Q: The target is a DUF5082 domain-containing protein from Enterococcus.

Target sequence: MTPEEKRRSYQMIEDNYYQEKRRINQQQQHVSAEIQRFRQQTNQLVDKVAYFTRNDTWDKRMFHHQIATSLDEVKRTENRFVSILEETEQAMRKNYRKEIEKLEEMARMDL

Starting minibinder: SVAEARARILDLLDELIAELEAADEEGDEDAGEAAREVREIKREYGSNDYEPLGERIEEAERRERRQ

Modelled complex:
Amino acid sequence: MTPEEKRRSYQMIEDNYYQEKRRINQQQQHVSAEIQRFRQQTNQLVDKVAYFTRNDTWDKRMFHHQIATSLDEVKRTENRFVSILEETEQAMRKNYRKEIEKLEEMARMDL
Amino acid sequence: SVAEARARILDLLDELIAELEAADEEGDEDAGEAAREVREIKREYGSNDYEPLGERIEEAERRERRQ
């Protein structure tokens, strides 16, 4: 393997790794932003409902409990998504290391 | 998922509206007015679009399994 071929191969492996890492980070940021928007709109809904039903004897505790349960489910969903992305990044790092090791083995054999 | 949580919240609003409308039929005019306002809140909330979070999780899982 020539020095030029080695440099090109390293660059391609690095470019692929950082491109995938950027994709994962962008996915995480996008999902977090969508969840935050959902929380904000749900909190606004709760405030509006409380205002317009303020004179009713309706039991608001169950309503508030069910809303909190739904927000908790979304938080748990976000946590699962983050965990999956962390596992994906770890697998990509392991693959990156394997590709570098293979390239270095090939370079040694060509001497 | 966000879509499942959103659907559940819309169902809660429907239950509240039904209770307020039943009270209105029994002569509680304040409940009738509240039901109308909660219907508008439901319409506004239901018009929000969210990316289906469950689909992103499933796609991430599928990609991992192909490894």

A: All structures and binding effects here are computed, not measured.

Q: What does swapping isoleucine 9 to threonine, in the binder's first helix, do?

A: The modelled interaction gets weaker. Ile9 rests against the target's Leu45, Ile67 and Ser70, and threonine no longer reaches Ser70. A smaller, polar side chain probably suits this largely hydrophobic patch less well. The starting design remains the running best.

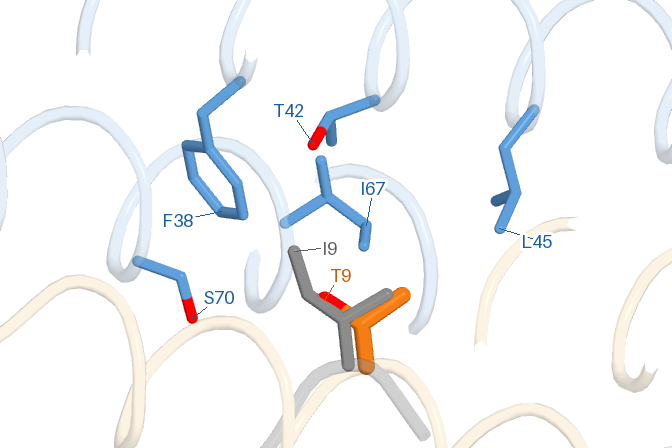
Isoleucine 9 to threonine near target Leu45, Ile67 and Ser70, with the old side chain gray, the new one orange and target residues blue. Dashes in these pictures mark polar contacts in a single prediction; the description keeps to bonds found in a majority of the models.

Q: And leucine 20 to methionine, farther along that helix?

A: This variant scores below the running best. The side chain shifts from the target's Asp56 to Trp58. That alone doesn't explain the decline, though methionine's flexibility may carry a cost.

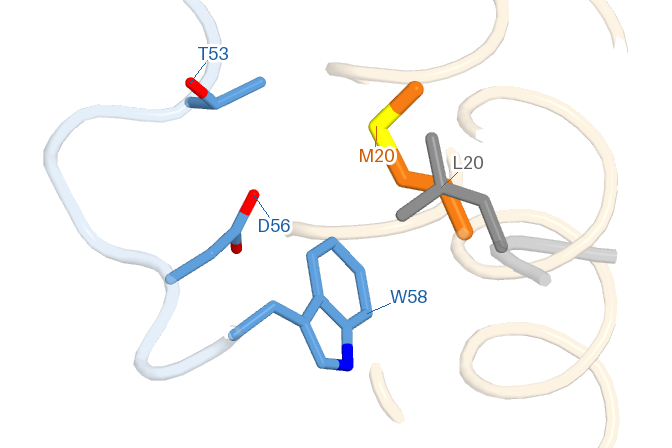
Leucine 20 to methionine, with target Asp56 and Trp58.

Q: What about aspartate 49 to glutamine with tyrosine 50 to histidine, in the loop after the second helix?

A: Predicted binding is about the same, so neither swap is kept. Position 49 loses a backbone hydrogen bond to the target's Arg37. Tyr50 lies against target Arg37 and Phe38 and hydrogen-bonds to Gln41, while histidine finds no stable partner. Why these losses cost so little is unclear.

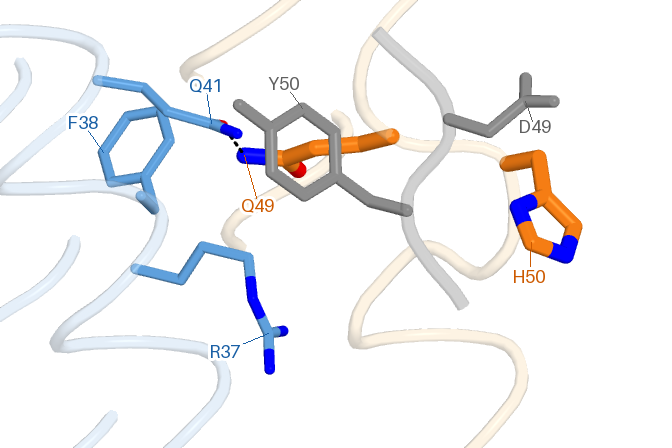
Aspartate 49 to glutamine and tyrosine 50 to histidine near target Arg37, Phe38 and Gln41, with the old binder overlaid on the new pose.

Q: How do alanine 34 to arginine and glutamate 37 to leucine fare, in the second helix?

A: The pair is computed to be highly unfavorable. Ala34 sits just off the target's Phe52, Thr53 and Asp56, and Glu37 leans on Phe52. The variant cannot be placed reliably on the target. Arginine may be too bulky here, but either swap could be responsible.

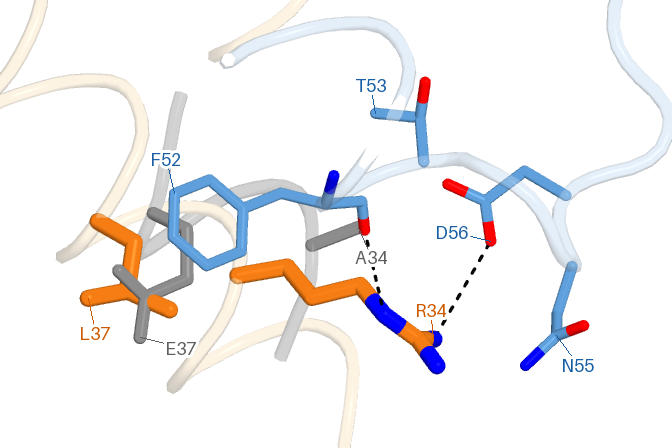
Alanine 34 to arginine and glutamate 37 to leucine, with target Phe52, Thr53 and Asp56.

Q: And tyrosine 45 to isoleucine, in the same helix?

A: That makes a far poorer predicted binder. Tyr45 nestles against the target's Gln41, Thr42 and Leu45 and hydrogen-bonds to Thr42. With isoleucine, no dependable binding arrangement emerges, suggesting that a short, branched hydrophobe cannot stand in for the ring.

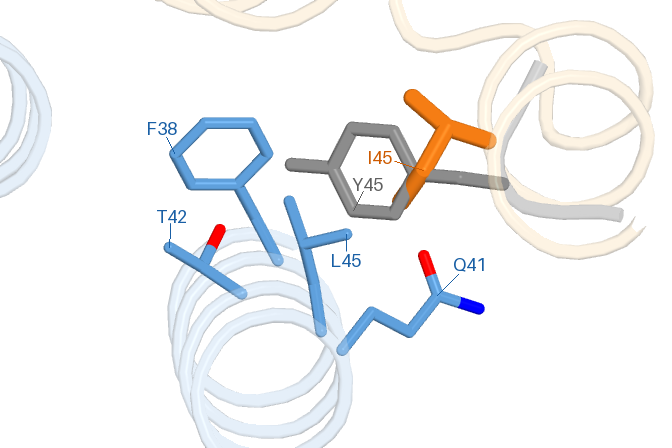
Tyrosine 45 to isoleucine, beside target Gln41, Thr42 and Leu45.

Q: What happens with leucine 12 to tyrosine, in the first helix?

A: The modelled interaction weakens. Leu12 meets the target's Phe63, Gln66 and Ile67, and tyrosine gives up Ile67. Its long, flat shape may fit this spot less closely.

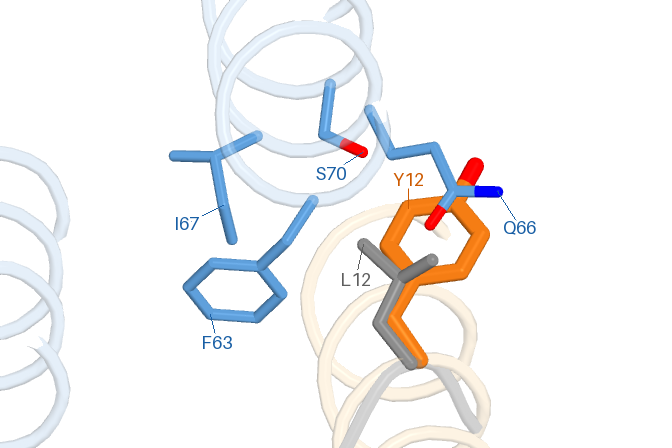
Leucine 12 to tyrosine, with target Phe63, Gln66 and Ile67.

Q: What about tyrosine 45 to glutamine, with arginine 63 to leucine in the third helix?

A: The variant scores below the running best, still the starting design. Gln45 retains only the target's Leu45 as a partner. Leu63 removes a positive charge near target Arg23 but makes little contact itself. Losing the ring plausibly outweighs any relief from repulsion, though the effects aren't separated.

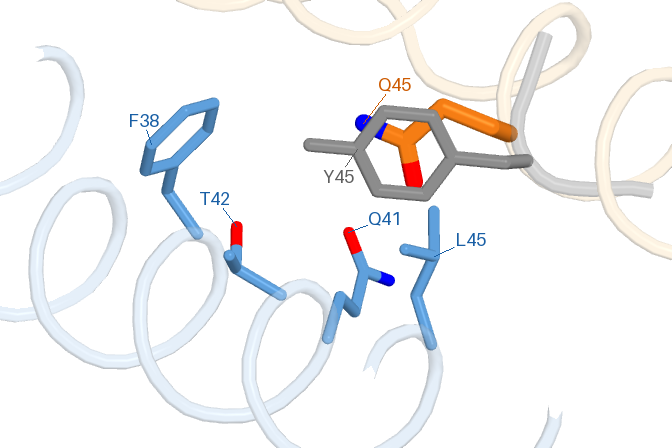
Tyrosine 45 to glutamine, near target Gln41, Thr42 and Leu45.

Q: And tyrosine 45 to tryptophan?

A: The modelled interaction gets stronger, and this becomes the running best. Trp45 gives up the hydrogen bond to the target's Thr42, but keeps Gln41 and Leu45 and reaches Phe38. Elsewhere, binder Ala31 gains a backbone hydrogen bond to target Asp56, and binder Ala34 meets target Thr53. Given the isoleucine and glutamine variants, a broad aromatic surface seems to be what suits position 45.

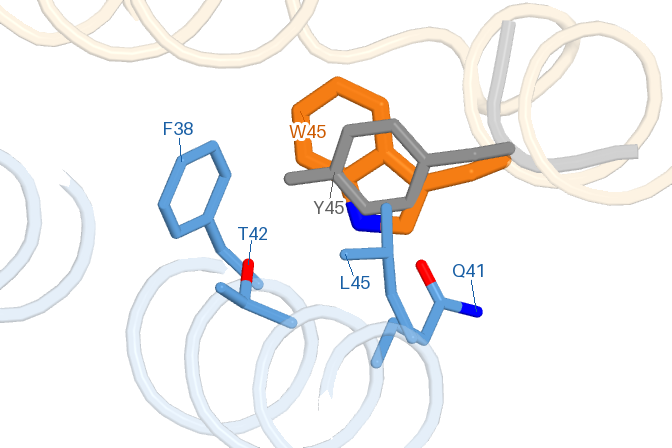
Tyrosine 45 to tryptophan, with target Phe38, Gln41 and Leu45.

Q: On that design, what do arginine 8 to alanine in the first helix and aspartate 30 to glycine in the second do?

A: Predicted binding hardly moves, and neither is kept. Alanine loses Arg8's salt bridge to the target's Glu73 and its hydrogen bond to Ser70, while position 30 only grazes the target either way. Those polar links appear dispensable, although new contacts elsewhere may compensate.

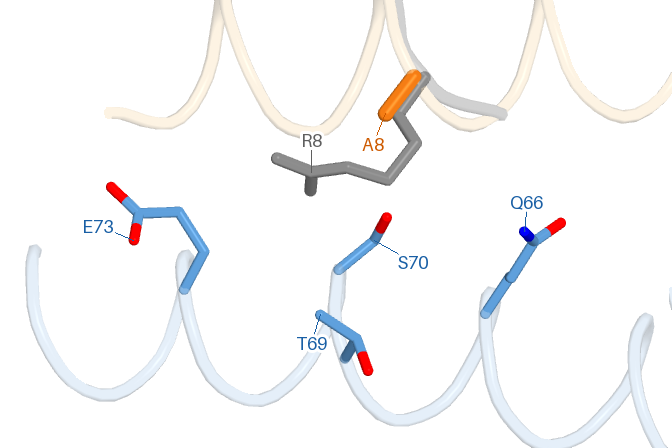
Arginine 8 to alanine, beside target Ser70 and Glu73.

Q: How about leucine 16 to tyrosine in the first helix, with alanine 31 to lysine in the second?

A: Together they are computed to be unfavorable. Tyr16 keeps leucine's contact with the target's Trp58, adds Val49 and Thr53, and hydrogen-bonds to Asp56. Lys31 forms a salt bridge with that aspartate in place of the backbone bond, while binder Leu20 loses touch with it. The added contacts don't explain the result; burying polar groups may cost more than it returns.

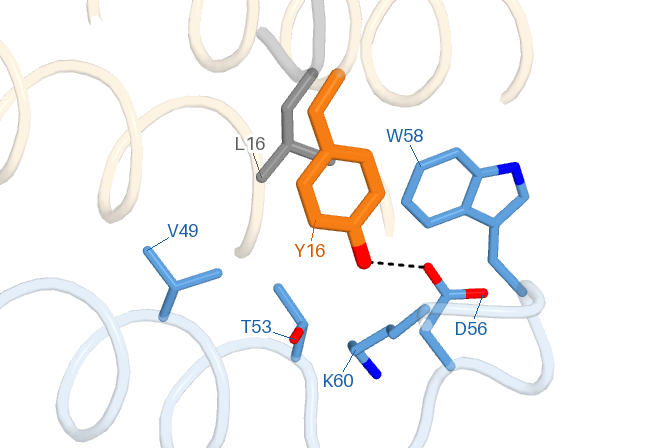
Leucine 16 to tyrosine, with target Val49, Thr53, Asp56 and Trp58.

Q: And aspartate 30 to glutamate by itself?

A: It scores level with the running best, which stays. Both acidic side chains merely brush the target's Asn55 and Asp56, so the extra length seems to find nothing useful.

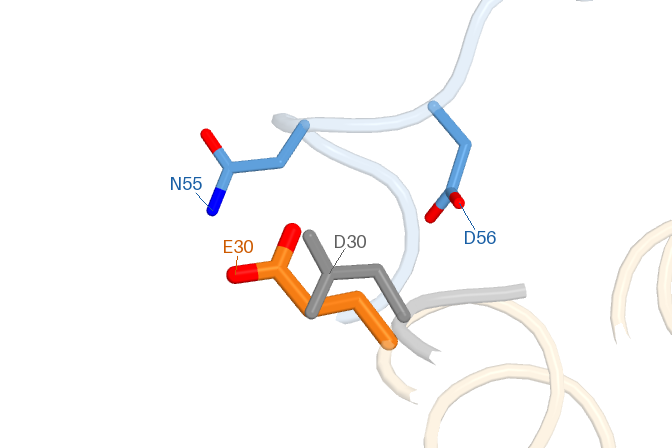
Aspartate 30 to glutamate, near target Asn55 and Asp56.

Q: What of arginine 6 to lysine in the first helix, plus isoleucine 57 to methionine in the third?

A: The modelled interaction is essentially unchanged, so neither carries forward. Position 6 stays at the fringe of the target's Phe38. Met57 keeps target Thr77 and Phe81 but loses Val31. Both swaps preserve chemical character, which may be why they are tolerated.

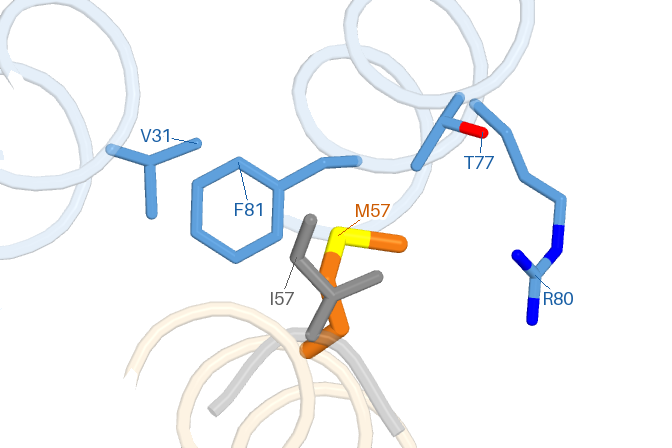
Isoleucine 57 to methionine, with target Val31, Thr77 and Phe81.

Q: And glutamate 37 to isoleucine, with alanine 60 to serine in the third helix?

A: This is a poorer predicted binder. Ile37 still lies on the target's Phe52, but Ser60 loosens alanine's contact with target Phe81. A hydroxyl may be unwelcome beside that ring, and both new residues favor helices less, so neither can be singled out.

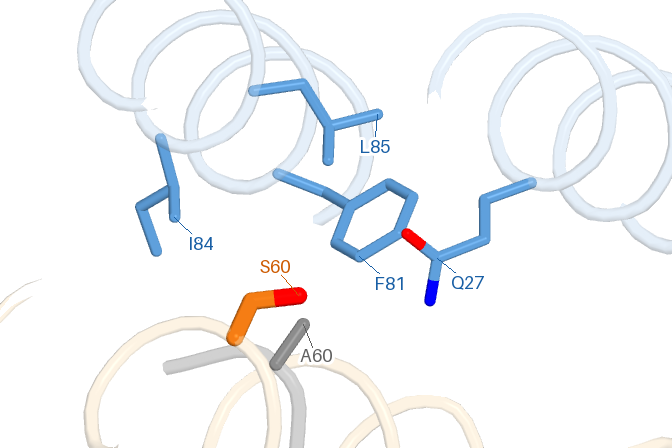
Alanine 60 to serine, beside target Phe81, Ile84 and Leu85.

Q: What does glutamate 4 to alanine do, early in the first helix?

A: It is computed to be neutral and isn't kept. Alanine removes a negative charge near the target's Glu73 but offers little contact. That repulsion is probably minor.

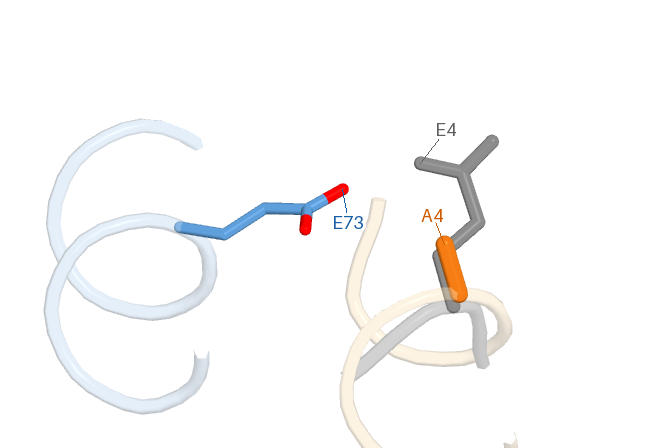
Glutamate 4 to alanine, with target Glu73.

Q: How does leucine 20 to valine fare alongside isoleucine 41 to leucine, in the second helix?

A: The pair scores below the running best. The shorter Val20 scarcely reaches the target's Asp56. Leu41 keeps target Leu45 and Lys48 but trades Val49 for Phe52, and nearby contacts rearrange. Since both swaps stay hydrophobic, shape probably matters at one or both sites.

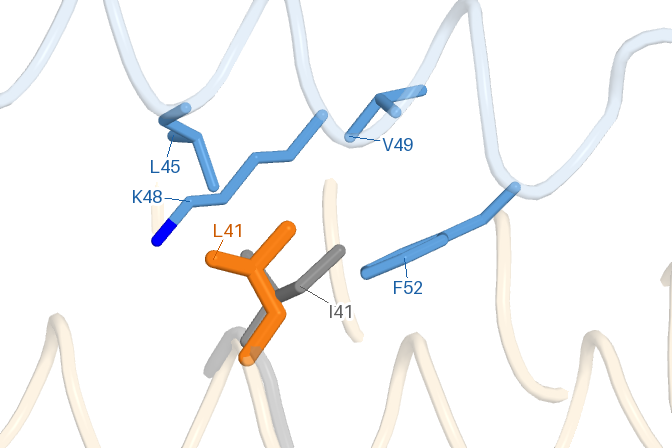
Isoleucine 41 to leucine, with target Leu45, Lys48, Val49 and Phe52.

Q: And glutamate 61 to proline, in the third helix?

A: Predicted binding holds steady, leaving the running best in place. Proline loses Glu61's salt bridge to the target's Arg80 and its contact with Ile84, and it usually strains a helix. Gains elsewhere, such as binder Ala5 meeting target Phe38, may offset this.

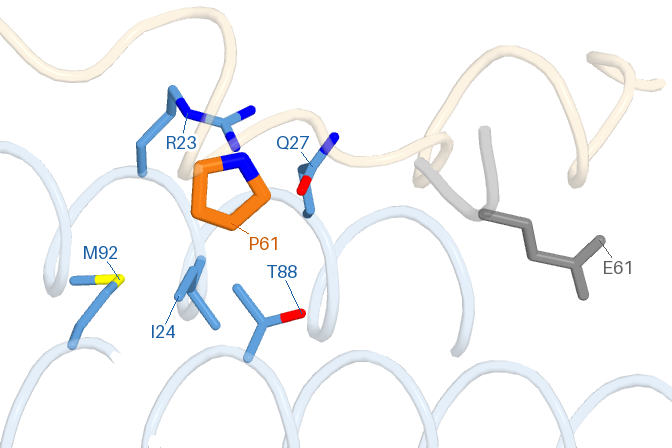
Glutamate 61 to proline near target Gln27 and Thr88, with the old binder overlaid on the new pose.

Q: What about alanine 34 to serine, with arginine 56 to methionine in the third helix?

A: This is a better predicted binder and becomes the running best. Where Ala34 touches the target's Thr53, Ser34 hydrogen-bonds to the target's Asp56 and the backbone of Phe52. Met56 keeps arginine's contacts with target Gln27 and Val31 and adds His30. A small hydroxyl plausibly suits the polar groups by the target's loop, and an uncharged chain the surface around Val31, but either swap could supply the gain.

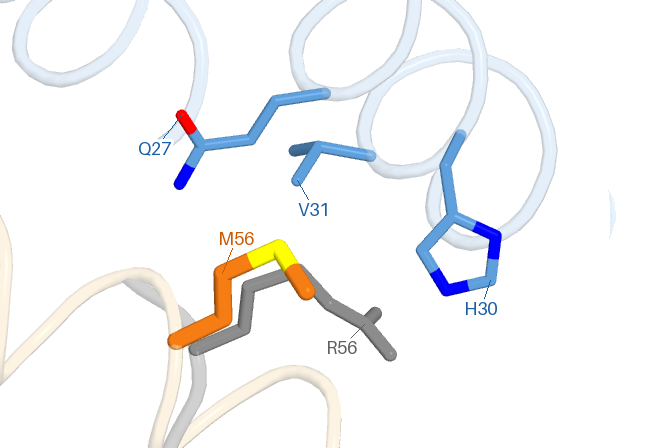
Arginine 56 to methionine, with target Gln27, His30 and Val31.

Q: Which design is best overall?

A: The one combining tyrosine 45 to tryptophan, alanine 34 to serine and arginine 56 to methionine. It scores far above the start, and its interface is confidently predicted.

Final sequence: SVAEARARILDLLDELIAELEAADEEGDEDAGESAREVREIKREWGSNDYEPLGEMIEEAERRERRQ

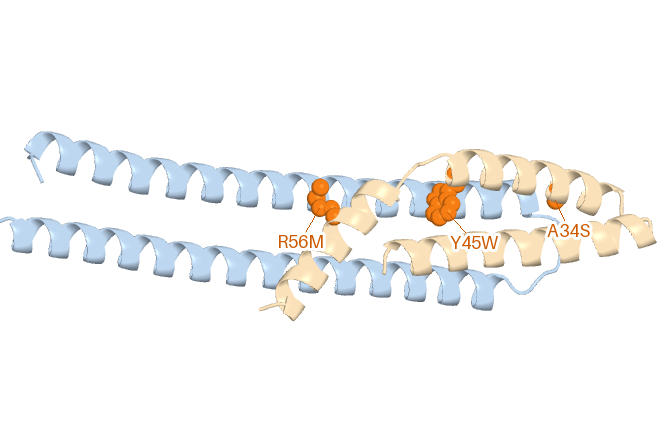
The whole final complex, with the target pale blue, the binder pale orange and the changed side chains Ser34, Trp45 and Met56 as orange spheres.

Q: So what does this target want from a binder?

A: The predictions favor a large aromatic at binder position 45, with tryptophan against the target's Phe38, Gln41 and Leu45. They also favor aliphatic side chains at binder positions 9 and 12, around target Ile67, and leucine at 20 by the target's loop. Paired swaps support, less directly, a small hydrogen-bond donor at 34, methionine at 56, and keeping the binder's Leu16, Glu37, Ile41 and Ala60.

Charges at binder positions 4, 8, 30 and 61 seem to matter little. The predictions disfavor losing the ring at 45, threonine at 9, tyrosine at 12, and arginine at 34 combined with leucine at 37. Close fit to the target's hydrophobic surface appears to count for more than extra salt bridges.